Q: The target is small ribosomal subunit protein eS17 from Sulfolobales: MGNIYTRDIKRIGQEILELYKDKVTTDYEKNKELVRQVVEVYSKKVRNRIAGYITRKAKQAKRAAEVPEDQEVFEE

The starting design is an antibody Fv: VH: QVQLQESGPGLVKPSQTLSLTCSFSGFSLSSILDAVGWIRQPSGKGLEWLAHIGAEDEKNYNPSLKSRLTISKDTSKNQVSLKITSVTAADTAVYFCAHVREVLLSLDYWGQGTLVTVSS VL: DIQMTQSTSSLSASVGDRVTITCRASQSVSNLLNWYQQKPGKAVKLLIYYSSRLHSGVPSRFSGSGSGTDYTLTISSLQQEDFATYFCQQSKGRPLTFGQGTKLEIK

The two are predicted to dock like this:
């Protein structure tokens, strides 16, 4: 129970992943800037949690897309 | 089902403070997914965004009006209030409150509006 | 401030017509563009969000498109209930700003 808004963070993060799919990266610092621009009304702490969530999900999606091949195909 | 309703004085004299209340149902300001905003429409003119407020007490004001605006909330009553100080005839408008979807700043559901006239 | 311009203030059409309404931003709004319908005596309705996404409960004859500074709302086959005023709104910058509106009238 220690995390206020945990469900909300995930829902906002899922919405950002859907709507800004072409702008979400696996780089936490870039995702922090994206979140700041999109949901600037939130506190820095809440924004950082959203950025952490979308970064983790972007990394998971990248790994899932790399069936037996290595991971560098999409960055080039 | 989201519903919002504005309540206001109808008539306000110049130099006084205009006070508006938005009562809503179907969502609460205890979730950071949701916010409430205020928009006005002067007669024969376009829509003007005034302010919005969410679950965290961060308040967002139109910079051109910021010195005269105060937005506040009562989460337990599902109400949001707006005050506009030092009103003039230029503040005569229909005032709307709306549910704001924070990610897109889209105004997903609106009240029907309340007319406020500033007149001597 | 980001200015939103709807160059056509009113438009006449008949039931069954295909109608397009345009909206231009003074700078790119990166698809952070919403469309609304306003009828006398009724609450304003959100139609389209994020340039092209249909809001829940909105008929599929409504669609949105565009990018950068230029956006359109299309009604593929106009119905009697679609005669209204339509506004675009950007959410890229603060303040949030609206177009001046386009009134769609019966021919």
């Amino acid at each position: 129970m220690g995390n206020i808004y945990t469900r909300d963070i995930k829902r906002i993060g899922q919405e950002i992943l859907e709507l800004y799919k072409d702008k979400v990266t696996t780089d936490y610092e870039k995702n922090k800037e994206l979140v700041r621009q999109v949901v600037e009304v939130y506190s820095k702490k809440v924004r950082n949690r959203i950025a952490g969530y979308i970064t983790r999900k972007a990394k998971q999606a990248k790994r899932a897309a790399e069936v037996p091949e290595d991971q560098e195909v999409f960055e080039e | 089902q989201v519903q919002l309703q504005e309540s206001g004085p109808g008539l306000v004299k110049p130099s006084q403070t205009l006070s508006l209340t938005c009562s809503f149902s179907g969502f609460s300001l205890s979730s950071i997914l949701d916010a409430v905003g205020w928009i006005r429409q002067p007669s024969g003119k376009g829509l003007e965004w005034l302010a919005h407020i969410g679950a965290e007490d961060e308040k967002n004001y139109n910079p051109s009006l910021k010195s005269r605006l105060t937005i506040s909330k009562d989460t337990s009553k599902n109400q949001v209030s707006l005050k506009i100080t030092s009103v003039t005839a230029a503040d005569t408008a229909v005032y709307f409150c709306a549910h704001v979807r924070e990610v897109l700043l889209s105004l997903d559901y609106w009240g029907q509006g309340t007319l406020v006239t500033v007149s001597s | 401030d980001i200015q939103m311009t709807q160059s056509t203030s009113s438009l006449s059409a008949s039931v069954g017509d295909r109608v397009t309404i345009t909206c231009r931003a003074s700078q790119s709004v990166s698809n952070l563009l919403n469309w609304y319908q306003q009828k006398p005596g009724k609450a304003v309705k959100l139609l389209i969000y994020y340039s092209s996404r249909l809001h829940s409960g909105v008929p599929s004859r409504f669609s949105g498109s565009g990018s950068g500074t230029d956006y359109t709302l299309t009604i593929s086959s106009l119905q009697q209930e679609d005669f209204a005023t339509y506004f675009c709104q950007q959410s890229k910058g603060r303040p949030l700003t609206f177009g001046q509106g386009t009134k769609l009238e019966i021919k």

How does it sit on the target?

A: Every structure and binding change here is computed by a model, not measured. Numbering runs sequentially along each chain, and antibody residues carry VH or VL.

CDR-H1 lies against the target helix bearing Asp8, Arg11 and Ile12. CDR-H2 meets the target loop around Val41, and CDR-H3 spans helix and loop. VL Tyr50 and VL Arg53 rest on target Leu19, while VL Arg94 pairs with target Glu40. The best design so far serves as the template for each replacement.

Q: Up, down or flat: how does VH Val103 to Leu affect binding?

A: Down, by prediction. This CDR-H3 valine nestles against target Ile12, Glu15 and Val39, between helix and loop. The leucine design cannot be placed reliably, but a longer side chain may crowd that space. Valine stays.

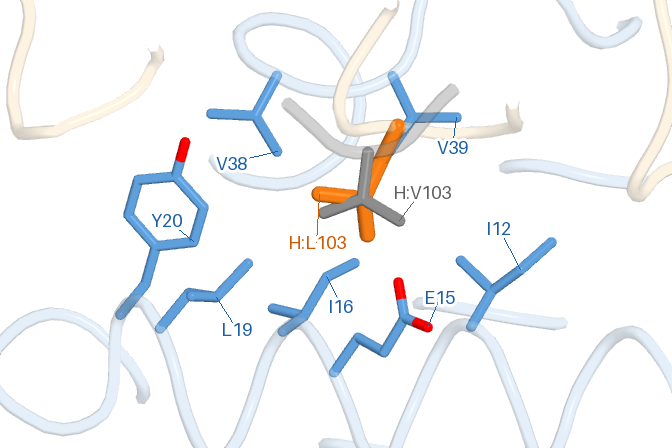
VH Val103 to Leu, with the old side chain gray, the new one orange, and target residues including Ile12, Glu15 and Val39 blue. Dashes in these pictures mark polar contacts in a single prediction; the discussion ignores those that don't recur across predictions.

Q: Were the binder to carry VH Ser30 to Asn and VH Leu33 to Asp, how would it fare?

A: Likely worse than the template. In CDR-H1, VH Ser30 only grazes target Tyr5, whereas VH Leu33 lies against target Asp8, Arg11 and Ile12. No dependable pose emerges. Aspartate might lose hydrophobic contact and repel target Asp8, though either replacement could be responsible. Neither is kept.

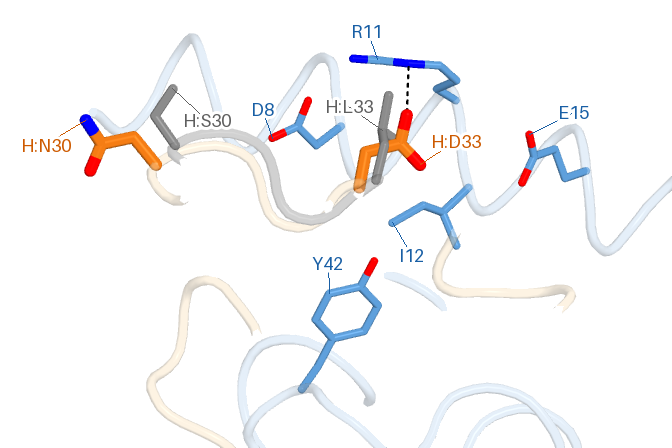
VH Leu33 to Asp and VH Ser30 to Asn, with target Asp8, Arg11 and Ile12.

Q: Evaluate VH Leu33 to Val: better binder, worse or equivalent?

A: A worse binder, as modelled, so leucine remains. The new contacts are uncertain. Valine is hydrophobic too, but shorter, which suggests that reach toward the target helix matters.

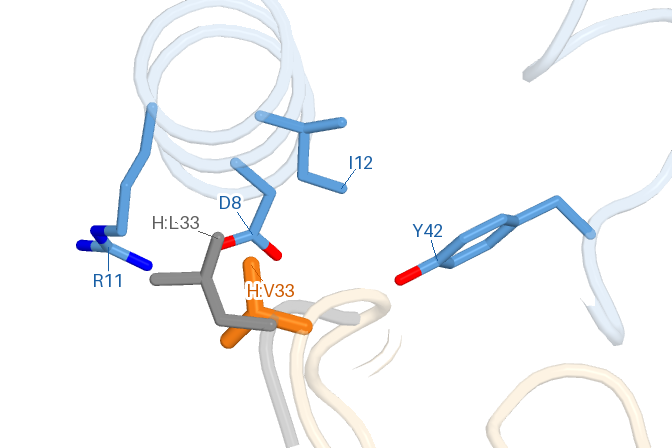
VH Leu33 to Val, with target Asp8, Arg11, Ile12 and Tyr42.

Q: How does VH Ser30 to Pro affect recognition of the target?

A: Predicted recognition suffers, and serine stays. Its faint contact with target Tyr5 doesn't explain this, and the design has no settled pose. Proline may restrict the CDR-H1 backbone unfavourably.

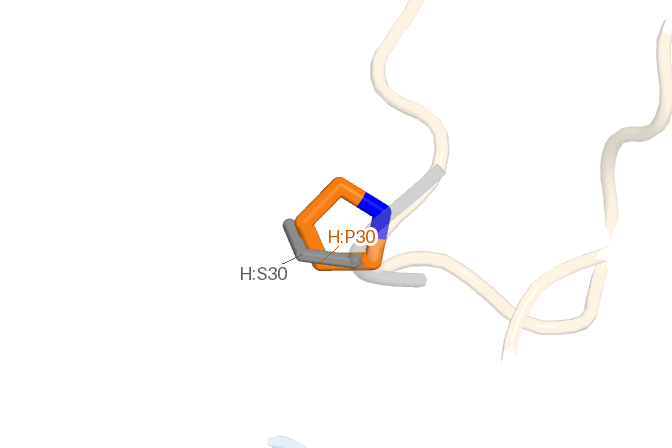
VH Ser30 to Pro, with no target residue close enough to draw.

Q: What's the verdict on VH Glu56 to Leu with VH Arg101 to Asn?

A: Unfavourable, with weaker binding expected, so both are dropped. In CDR-H2, VH Glu56 touches target Tyr5 and hydrogen-bonds to target Ser43. In CDR-H3, VH Arg101 forms a salt bridge with target Glu15. The new arrangement is unclear, but leucine's side chain cannot hydrogen-bond and asparagine has no charge, so either could hurt.

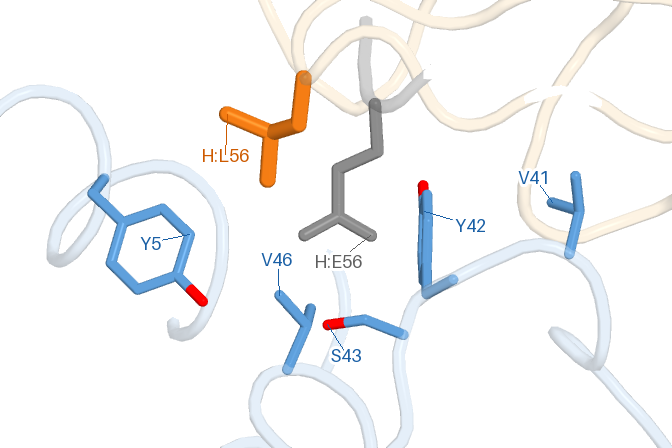
VH Glu56 to Leu, with target Tyr5, Tyr42 and Ser43.

Q: Does binding go up, down or stay flat with VH Arg101 to Leu alone?

A: Down in the model, so arginine stays. There is no trustworthy pose, but leucine cannot pair with target Glu15, making the lost salt bridge a plausible cause.

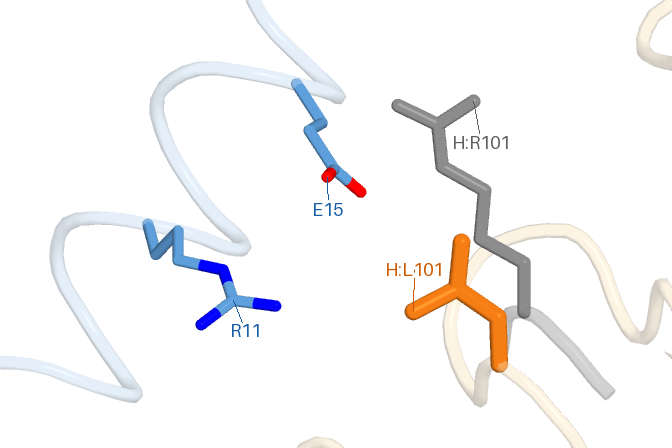
VH Arg101 to Leu, with target Arg11 and Glu15.

Q: How would a design with VH Glu58 to Phe and VH Glu102 to Tyr fare?

A: Likely better, and it becomes the template. In CDR-H2, VH Glu58 touches only target Val41, while phenylalanine covers target Glu40, Val41 and Tyr42. In CDR-H3, VH Glu102 lies on target Val41 and Tyr42; tyrosine lies on target Glu40 and Tyr42, adding a backbone hydrogen bond to the former.

Elsewhere, VH Asn60 and VH Leu105 gain contact with target Glu40, and VH Leu104 bonds backbone to backbone with target Val38. VH Ile32 loses its hydrogen bond to target Tyr42, and VL Tyr50 lets go of target Leu19. Removing negative charge near target Glu40 may help, as may broader packing, but neither replacement can take sole credit.

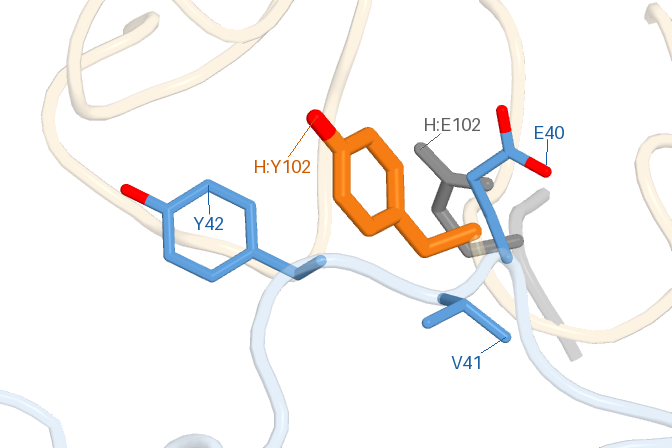
VH Glu102 to Tyr, with target Glu40, Val41 and Tyr42.

Q: On this template, does VH Arg101 to Asn make a better, worse or equivalent binder?

A: A far worse binder, by prediction, and it is set aside. Its placement is unresolved, but asparagine, like leucine, lacks the positive charge that target Glu15 appears to favour.

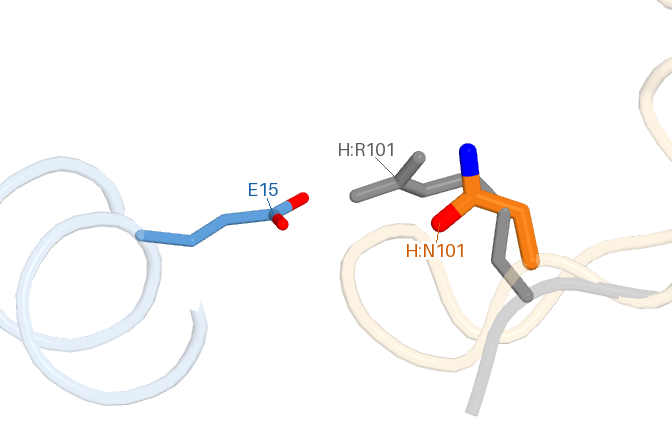
VH Arg101 to Asn, laid onto the template's pose, with target Glu15.

Q: What does VH Ser30 to Phe do to recognition?

A: Modelled recognition looks essentially the same, so the template keeps serine. Both side chains merely brush target Tyr5, suggesting room for bulk but little to gain from it.

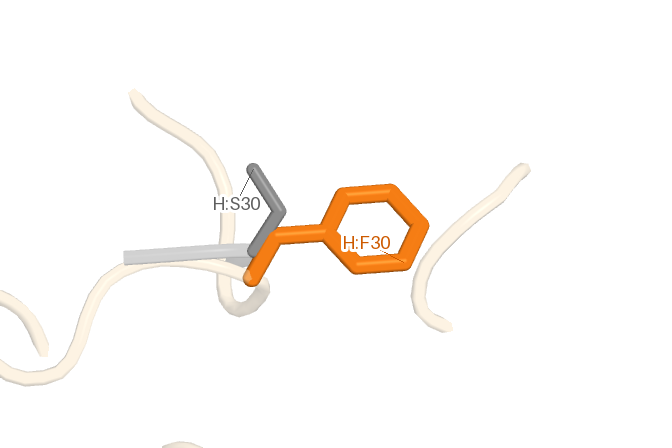
VH Ser30 to Phe, with no target residue near enough to show.

Q: What's the verdict on VH Tyr102 to Trp with VH Leu104 to Ala?

A: Unfavourable, with weaker predicted binding, and neither is kept. Tryptophan meets target Ile12, Glu15, Ile16 and Val39, giving up tyrosine's backbone bond to target Glu40. Alanine makes no lasting contact, whereas leucine touches target Leu19 and Tyr20 and bonds to target Val38. CDR-H3 seems to shift, though either replacement could drive that.

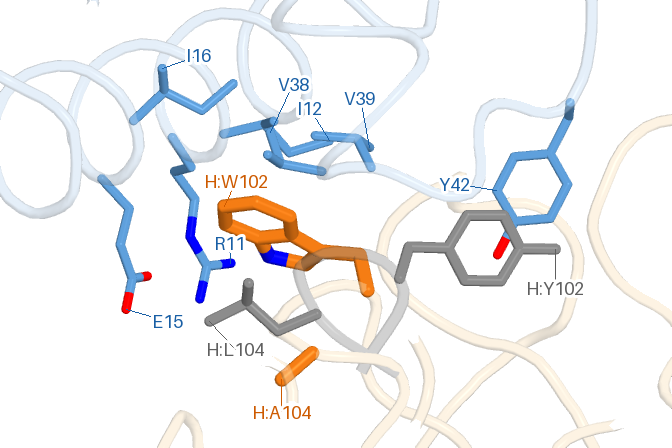
VH Tyr102 to Trp and VH Leu104 to Ala, with target Ile12, Glu15, Ile16 and Val39.

Q: Up, down or flat for VH Leu33 to Gln with VH Arg101 to Tyr?

A: Sharply down, as computed, so the template stands. No clear pose is available. The pair puts a polar group where leucine meets target Ile12 and removes the charge facing target Glu15; both may contribute.

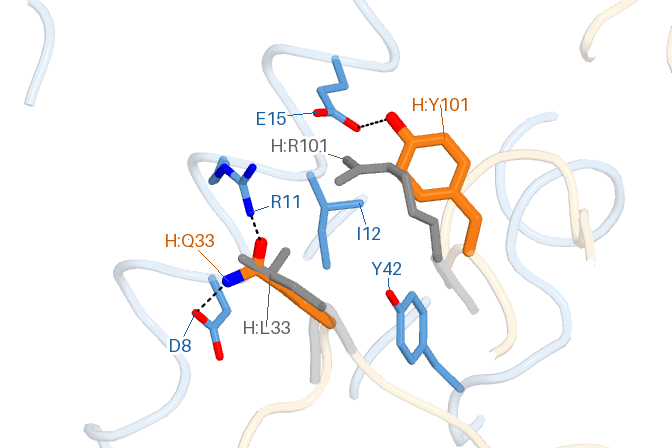
VH Leu33 to Gln and VH Arg101 to Tyr, with target Arg11, Ile12 and Glu15.

Q: Were the binder to carry VH Phe58 to Asp, how would it compare?

A: Likely worse than the template, so phenylalanine stays. Aspartate's contacts are uncertain, but it lacks the ring that covers target Glu40 through Tyr42, and its charge may repel that glutamate.

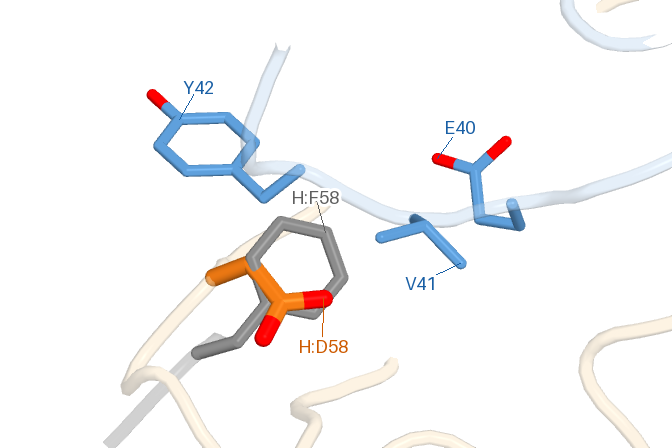
VH Phe58 to Asp, with target Glu40, Val41 and Tyr42.

Q: Evaluate VH Tyr102 to Leu: better, worse or equivalent?

A: A better binder in the prediction, and the new template. Leucine keeps the packing and backbone bond with target Glu40 but leaves target Tyr42, while neighbouring VH Val103 regains target Val39. The smaller side chain may let CDR-H3 settle more comfortably.

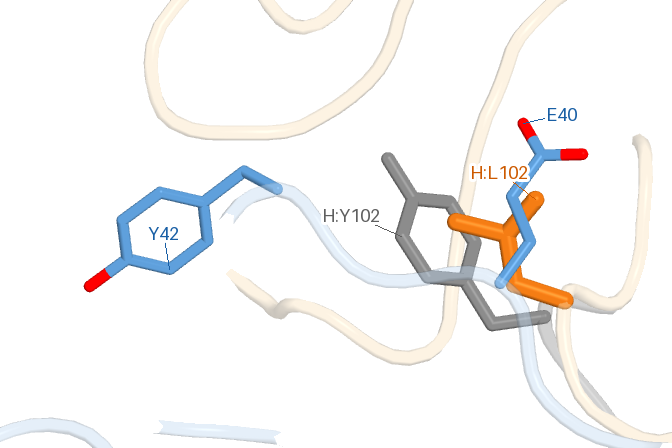
VH Tyr102 to Leu, with target Glu40 and Tyr42.

Q: How does recognition respond to VL Arg94 to Tyr?

A: Predicted recognition suffers greatly, so arginine remains. From CDR-L3, it forms a salt bridge with target Glu40. Tyrosine still touches and hydrogen-bonds to that glutamate, but the charge pairing goes, as does the bond from VH His52 to the same residue. A neutral partner seems a poor substitute.

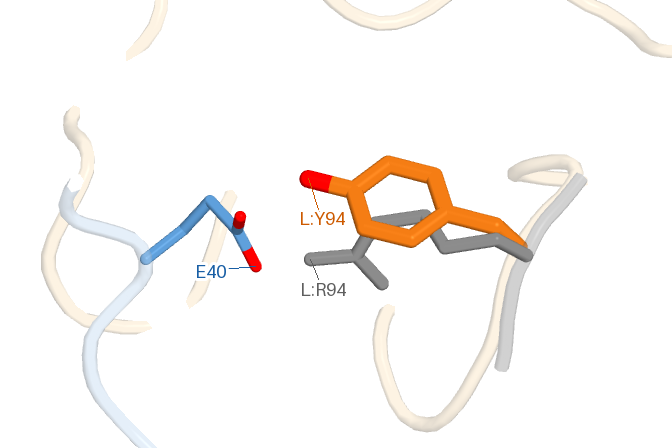
VL Arg94 to Tyr, with target Glu40.

Q: What's the verdict on VH Leu104 to Val?

A: Favourable: computed binding improves, and valine enters the template. It keeps leucine's contacts with target Leu19 and Tyr20 and the backbone bond to target Val38, while VH Leu105 comes off target Glu40. These contacts don't explain the gain; perhaps beta-branched valine suits the local backbone shape.

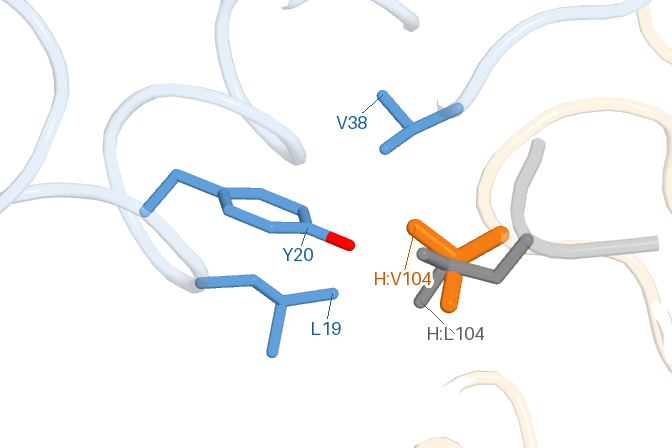
VH Leu104 to Val, with target Leu19, Tyr20 and Val38.

Q: Is binding up, down or flat with VH Ser31 to Phe and VL Tyr49 to Ile?

A: Far down, by prediction, and neither is carried forward. In CDR-H1, phenylalanine trades serine's hydrogen bond to target Asp8 for contact with target Arg11 and Ile12. Adjacent VH Ile32 picks up target Ile4 but loses target Tyr5 and Asp8, including its backbone bond. In the framework, VL Ile49 reaches target Leu19, where tyrosine has no consistent contact. Losing the hold on target Asp8 may outweigh the new packing, but the replacements' effects cannot be separated.

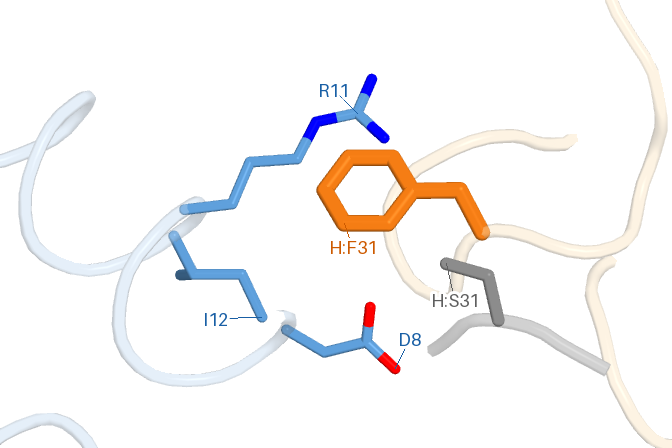
VH Ser31 to Phe, with target Asp8, Arg11 and Ile12.

Q: Which design is best overall?

A: The one combining VH Phe58, VH Leu102 and VH Val104: VH: QVQLQESGPGLVKPSQTLSLTCSFSGFSLSSILDAVGWIRQPSGKGLEWLAHIGAEDFKNYNPSLKSRLTISKDTSKNQVSLKITSVTAADTAVYFCAHVRLVVLSLDYWGQGTLVTVSS VL: DIQMTQSTSSLSASVGDRVTITCRASQSVSNLLNWYQQKPGKAVKLLIYYSSRLHSGVPSRFSGSGSGTDYTLTISSLQQEDFATYFCQQSKGRPLTFGQGTKLEIK

It is predicted to bind far better than the start, with moderate confidence in the modelled interface.

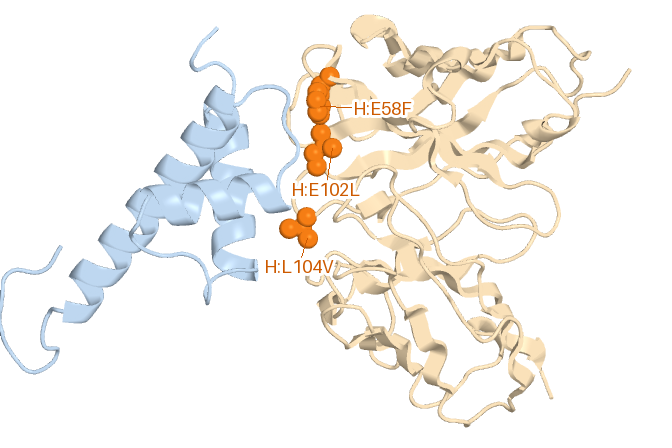
The whole final complex, target pale blue and binder pale orange, with side chains that differ from the start as orange spheres.

Q: What does this target want from a binder?

A: The predictions favour positive partners for its glutamates: VH Arg101 for target Glu15 and VL Arg94 for target Glu40. Along the target loop, they favour uncharged packing from VH Phe58 and VH Leu102, with CDR-H3 backbone bonds to target Val38 and Glu40. Against the helix, aliphatic size matters, with VH Leu33 preferred over valine, and VH Val103 and VH Val104 over leucine. The hydrogen bond from VH Ser31 to target Asp8 looks worth keeping, though that evidence comes from a paired replacement.

They disfavour neutralising either arginine, putting acidic side chains near target Glu40, and proline in place of VH Ser30. Extra bulk alone offers no expected advantage.